# Mutating a minibinder against a Bacteroidales DUF3791 protein

The surface this binder covers is mostly helical, with a largely hydrophobic patch bordered by charged side chains and the target's N-terminus. The target is a DUF3791 domain-containing protein from Bacteroidales (the sequence may be just one domain of it), and the binder is an 88-residue minibinder.

Target: MAREERNMIGYTVGLVSEFALRFDIRPRQAYAYLKRYKGIEHLQHHYGILHTQSFPDTVDVLAQVCQNNGGGLR

Starting binder: EEEEEEDEEDDEDVEEFEDTAYRLAEAVDEAMEESLEATAKALRAFYKFLREARKAGAFSRSLYNLRELVVLAYAVIMDKIREEEAAQ

Predicted structure:
């Protein structure tokens, strides 16, 4: 498996875990939510810039993307 | 009130659990250098270990959290496998 792909997978798991912690939900629920409301798509398309930001900042970005696409956790 | 899980003894069993979990995590890391399919297989083995440890009465909030992370990682890996199959 290519190094960049491994890095993106690890980043995704870490970020989803932080998202879950922020919103007090299970990691699996966070992943499903992020997939449903285009959060994961946004992460994949913008990984180059997002992974240079802090996790809290990236969580804020993904939360906003999901809200813009019909989501709502709170 | 919930009963506490205070286990004042048996540090050797905890160490064996942690050693086995560490080796399984290393196996996942090695599998990620090989392929997505190898990684999925390693994660299934890790999950089976964690499930059997729970059934044996062996834990702990740490075990629960680790199972959740393994399930998440597996879901991410399987999605990548499906994406690659769809791209063929």
């Amino acid at each position: 498996m290519a190094r960049e792909e491994r890095n993106m997978i690890g980043y995704t798991v870490g970020l989803v875990s932080e998202f879950a912690l922020r919103f007090d939900i299970r990691p699996r629920q966070a992943y499903a939510y992020l997939k449903r409301y285009k959060g994961i798509e946004h992460l994949q398309h913008h990984y180059g810039i997002l992974h240079t930001q802090s996790f809290p900042d990236t969580v804020d970005v993904l939360a906003q993307v999901c809200q813009n696409n019909g989501g709502g956790l709170r | 009130e919930e009963e506490e899980e205070e286990d004042e003894e048996d540090d050797e069993d905890v160490e064996e659990f942690e050693d086995t979990a560490y080796r399984l995590a290393e196996a996942v890391d090695e599998a990620m250098e090989e392929s997505l399919e190898a990684t999925a297989k390693a994660l299934r083995a890790f999950y089976k270990f964690l499930r059997e440890a729970r059934k044996a009465g062996a834990f702990s909030r740490s075990l629960y959290n680790l199972r959740e992370l393994v399930v998440l990682a597996y879901a991410v890996i399987m999605d990548k496998i499906r994406e690659e199959e769809a791209a063929q």

The binder's third helix lies across the target's I9, T12, V13, V16, P27, R28 and Y31, while the end of its first helix meets the target's M1 and R6. All structures and outcomes here are computed, and none has been tested at the bench. Each mutant is built from and compared with the working design, meaning the best one so far.

## 1. E33W + S35L

Binder E33 makes a backbone-to-backbone hydrogen bond with target M1 and rests against target R6. Binder S35, in the following loop, only grazes M1. Bottom line on E33W + S35L: much poorer predicted binding.

The mutant has no reliable bound pose, so there are no new contacts to read. Tryptophan may be too bulky here, or leucine may disturb a turn that suits serine, but the effects can't be separated. Neither mutation is kept.

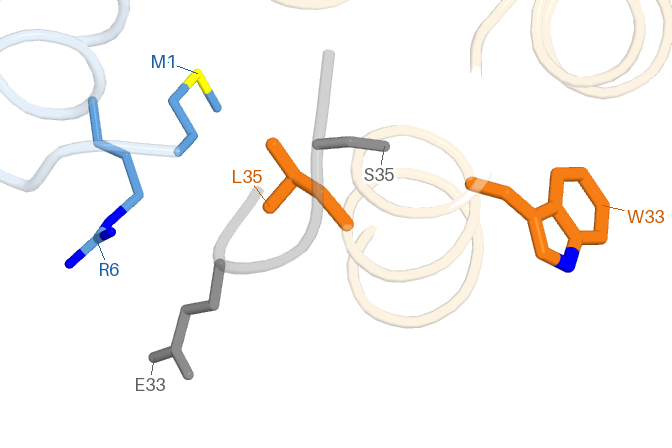
E33W + S35L laid onto the earlier design's pose by target M1 and R6, with old side chains gray, new ones orange and target residues blue. Each close-up shows one of several predicted models, with close polar atoms joined by dashes; some don't hold up in repeat predictions, and the text doesn't count them.

## 2. E33Y + L69I

This again replaces the glutamate beside target M1 and R6, along with binder L69, which lightly touches target S17 from helix 3. For E33Y + L69I, the model expects binding to rise.

Y33 keeps the backbone bond and the R6 contact, and I69 brushes target V13, S17 and P27. Elsewhere, binder A73 settles against V13, while binder Y64 loses its hydrogen bond to target R26. An aromatic ring can pair well with arginine, and isoleucine may fit the hydrophobic patch better, but neither can claim the credit alone. Both enter the working design.

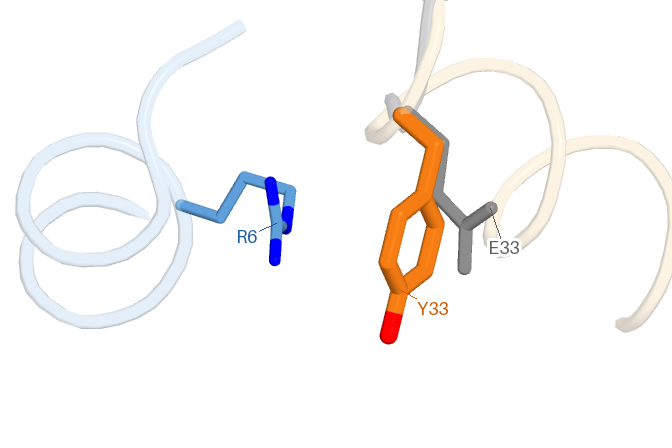
E33Y beside target R6.

## 3. E68Q

Binder E68, on helix 3, sits against target P27. Its starting salt bridge to target R26 is already absent in the working design. Predicted affinity for the target after E68Q: improved.

Q68 still meets P27, and binder A73 eases away from target V13, so the contacts show no obvious gain. Plausibly, a neutral amide is cheaper to partly bury against proline than an unpaired carboxylate. E68Q is carried forward.

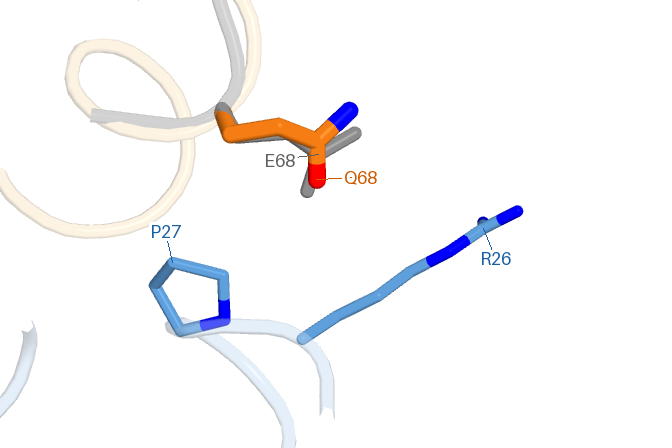
E68Q with target R26 and P27.

## 4. V76I

Binder V76 sits in the heart of the interface, against target T12, V13 and Y31. My guess from the prediction is that V76I leaves binding about unchanged.

I76 touches the same residues. The site seems to accept another β-branched hydrophobic side chain without rewarding the extra carbon, so valine stays.

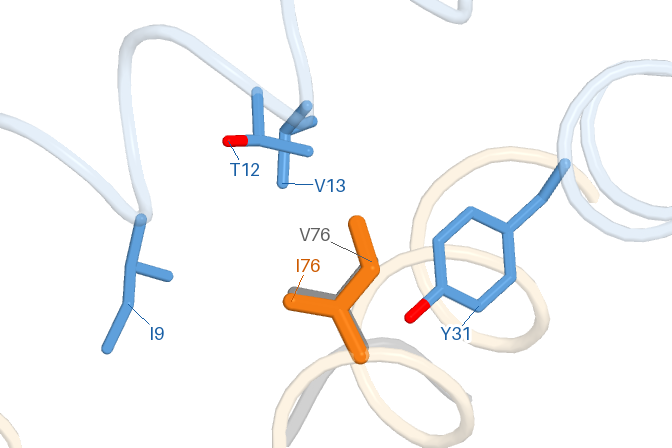
V76I among target I9, T12, V13 and Y31.

## 5. V71W

Binder V71, on helix 3, leans on target R28. With V71W, binding to the target drops, per the model.

W71 still contacts R28 and picks up no other partner. Tryptophan often stacks well on arginine, but here the large ring may fit awkwardly where valine sits comfortably. The mutation is dropped.

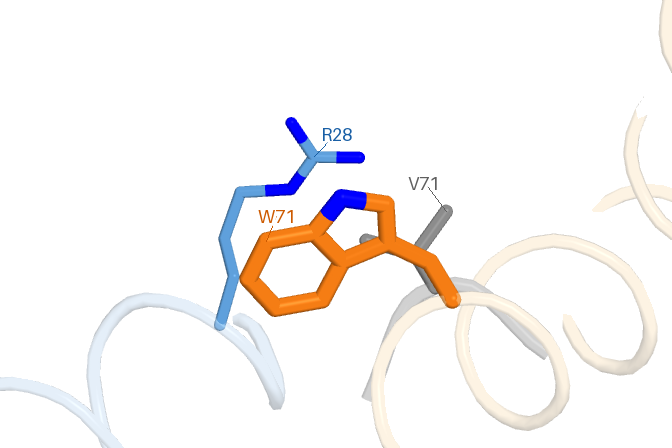
V71W next to target R28.

## 6. I77V

Binder I77 makes a hydrophobic contact from helix 3 to target I9. The verdict on I77V: it seems not to matter for predicted binding.

The shorter V77 only just reaches I9, which suggests that this contact has some slack. With nothing gained, the working design keeps isoleucine.

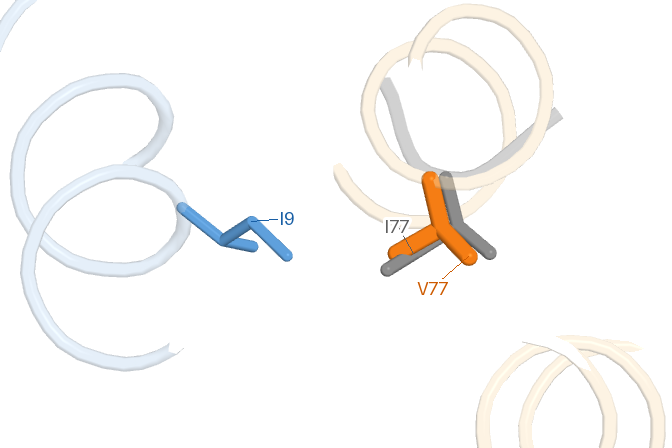
I77V next to target I9.

## 7. A73L

Binder A73, also on helix 3, is now only in light contact with target V13. Bottom line on A73L: predicted binding essentially unaffected.

L73 sits firmly against V13, but binder V76 loses its hold on target T12 and V13. It looks like a trade, with the larger side chain gaining contact at its neighbor's expense. Alanine remains.

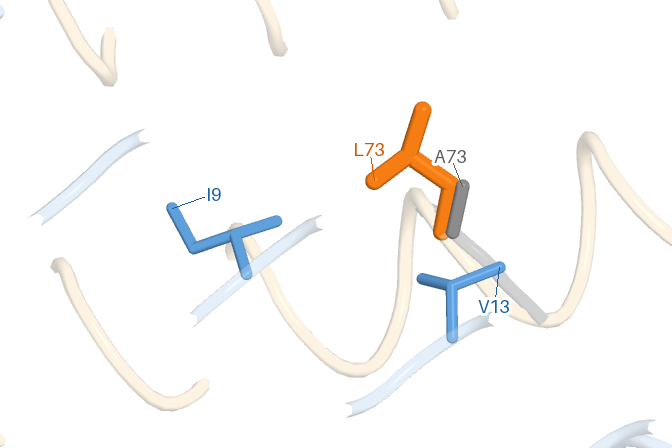
A73L with target I9 and V13.

## 8. D79N

Binder D79, on helix 3, lies against target Y31, hydrogen bonds to it, and forms a salt bridge with target K35. For D79N, the model expects binding to fall sharply.

N79 is left with a hydrogen bond to K35 and loses Y31. The pose shifts, and binder V76 comes off target V13. Asparagine is nearly the same size as aspartate, so the likely cause is loss of the carboxylate, which both accepts the tyrosine's hydrogen bond and balances the lysine's charge. D79 stays.

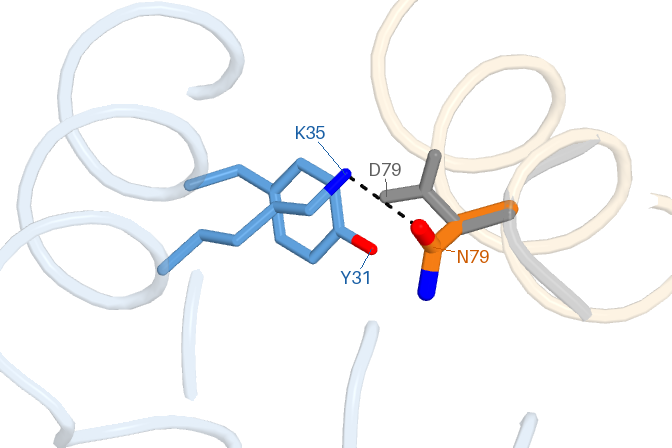
D79N with target Y31 and K35.

## 9. V71W + V76I

These helix 3 mutations replace the valine against target R28 and the valine against target T12, V13 and Y31. Predicted affinity after V71W + V76I: reduced.

Both new residues keep the old partners. Since V76I alone is neutral and V71W alone is harmful, the tryptophan is the probable cause. The pair is discarded.

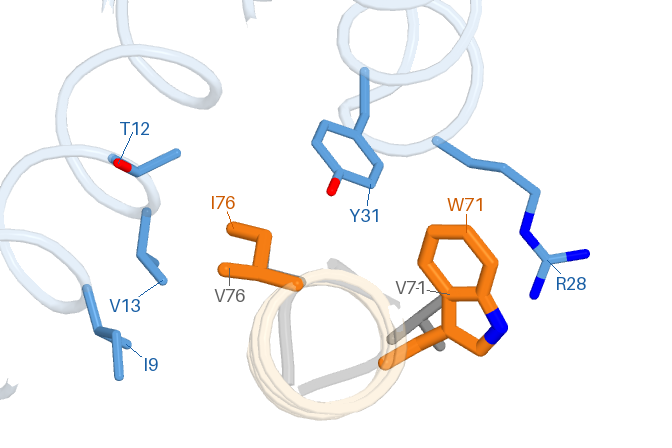
V71W + V76I with target I9, T12, V13, R28 and Y31.

## 10. E34K + V76I

Binder E34, at the end of helix 1, hydrogen bonds backbone to backbone with target M1, and binder V76 meets target T12, V13 and Y31. Going by the prediction, my guess is that E34K + V76I leaves binding much as it is.

K34 keeps the backbone bond, and I76 keeps the valine's partners. A main-chain bond doesn't directly involve the side chain, which probably explains why the charge reversal is tolerated. Neither mutation is adopted.

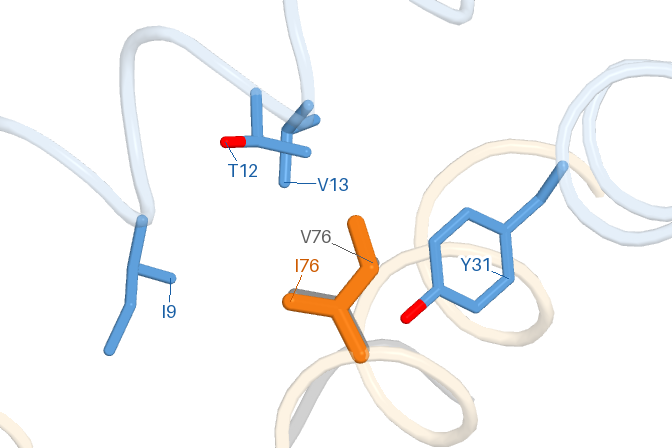
V76I surrounded by target I9, T12, V13 and Y31.

## 11. D19E + V71W

Binder D19, on helix 1, has no steady contact with the target, while binder V71 rests on target R28. With D19E + V71W, modelled binding drops.

E19 makes no lasting contact either, and W71 stays on R28. The result resembles V71W alone, so the conservative swap apparently does not offset the tryptophan. The working design stands.

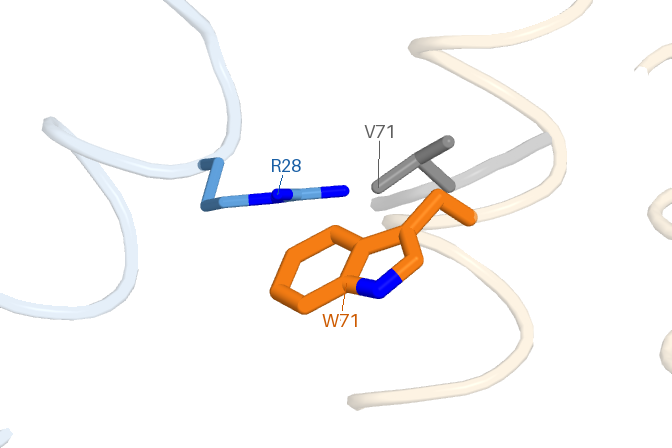
V71W against target R28.

## 12. S35T

Binder S35 is the loop residue that skims target M1. The note on S35T: it seems to make little difference to predicted binding.

T35 skims M1 too, although binder Y33 loses its backbone bond to that residue. The loop appears to tolerate a small polar substitute, and that bond may not be essential by itself. Serine is retained.

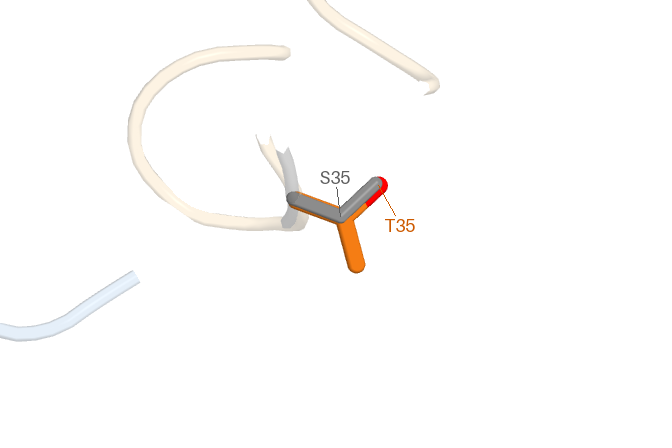
S35T, with no target residue close enough to be drawn.

## 13. D79R

This replaces the binder aspartate that engages target Y31 and K35. Bottom line on D79R: far poorer predicted binding.

The model can no longer place the binder with confidence. Arginine would put a long, positive side chain next to K35, probably turning attraction into repulsion. Together with D79N, this points to a need for negative charge here, and the aspartate is kept.

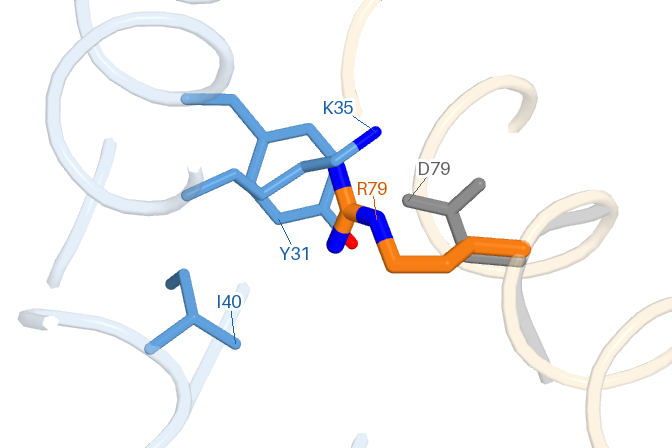
D79R laid onto the earlier design's pose, with target Y31, K35 and I40.

## 14. T39L

Binder T39, on helix 2, has only a glancing contact with target M1. For T39L, the model expects binding to fall.

L39 gets no better grip on M1. Binder L36 gains contact with target E5, but binder M32 loses target I9, and binder Y33 loses its backbone bond to M1. The added bulk may rearrange this corner unfavorably, so threonine stays.

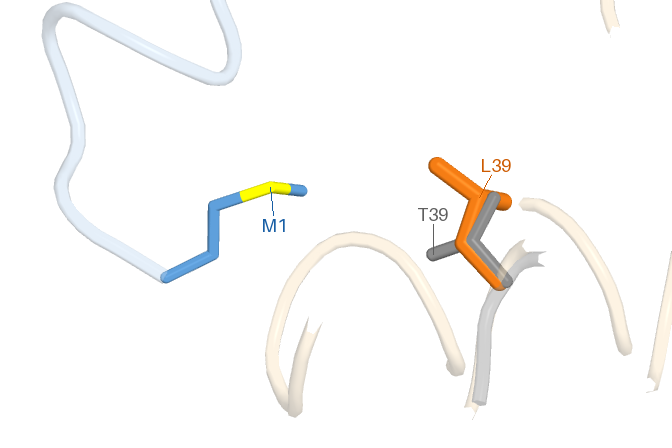
T39L near target M1.

## 15. E26V + V71W

Binder E26, on helix 1, makes no steady target contact, and binder V71 lies against target R28. Computed affinity after E26V + V71W: reduced.

V26 also has no steady partner on the target, and W71 remains on R28. The tryptophan is enough to account for the decline, so this says little about position 26. Neither is kept.

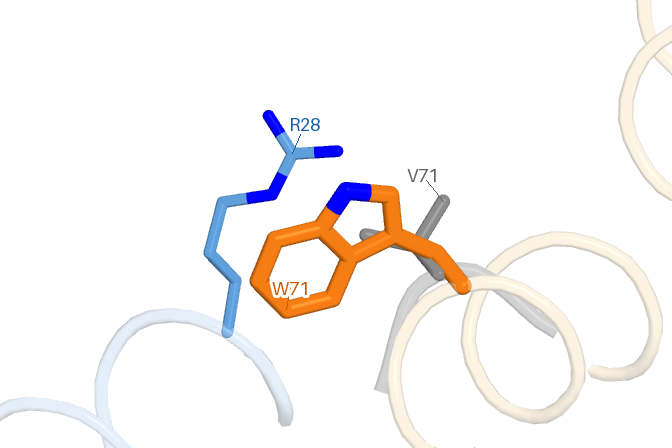
V71W beside target R28.

## 16. R23E + V71W

Binder R23 is another helix 1 residue with no lasting target contact, and binder V71 again starts out against target R28. My guess, following the model, is that R23E + V71W weakens binding.

E23 forms no steady contact, and W71 still meets R28. Every mutant carrying V71W fares worse whatever accompanies it, which again implicates the tryptophan. This pair is also left out.

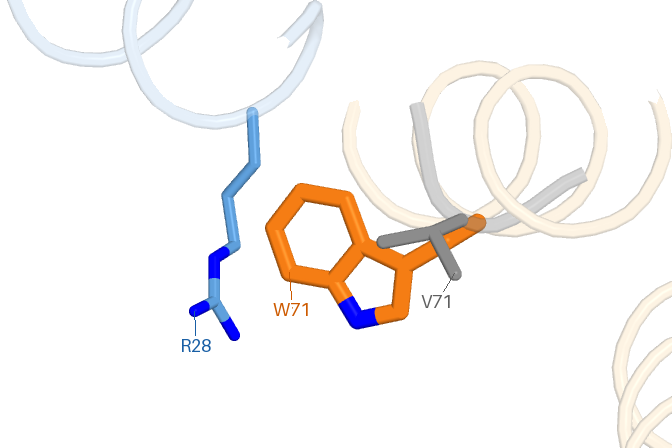
V71W with target R28.

## What this target wants from a binder

The best design is mutant 3, carrying E33Y + E68Q + L69I. Its predicted binding is far better than that of the starting binder, and its interface is modelled with confidence.

Final binder: EEEEEEDEEDDEDVEEFEDTAYRLAEAVDEAMYESLEATAKALRAFYKFLREARKAGAFSRSLYNLRQIVVLAYAVIMDKIREEEAAQ

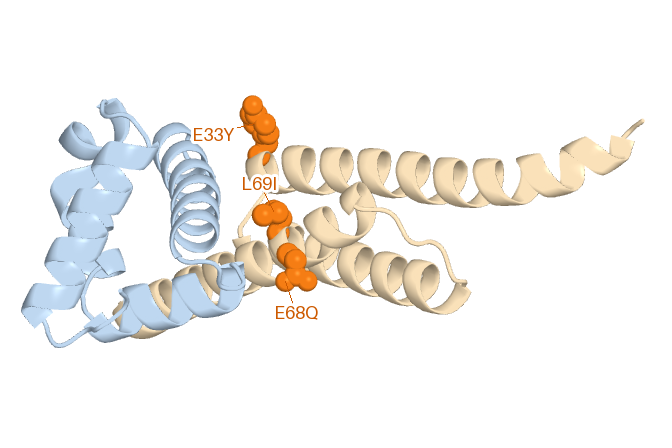
The final complex, with the target pale blue, the binder pale orange and side chains that differ from the start as orange spheres.

The predictions favor a helix that lays modest hydrophobic side chains across the target's patch. Binder L72 reaches target V13, V16, P27 and Y31, and binder A75 fits against target R28 and Y31, though neither position is varied here. Valine and isoleucine do about equally well at binder positions 76 and 77, and leucine offers nothing over alanine at 73.

At the polar border, the clearest preference is for aspartate at binder 79, facing target Y31 and K35. Glutamine is favored over glutamate at binder 68, beside target P27, and valine over tryptophan at binder 71, beside target R28.

Around the target's N-terminus, binder M32 and L36 supply hydrophobic contact, while positions 33 and 34 bond to target M1 through the backbone. Tyrosine at binder 33, against target R6, is favored together with isoleucine at 69.

The changes the predictions argue against are neutralizing or reversing the charge at binder 79, tryptophan at 71, leucine at 39, and the combination E33W + S35L.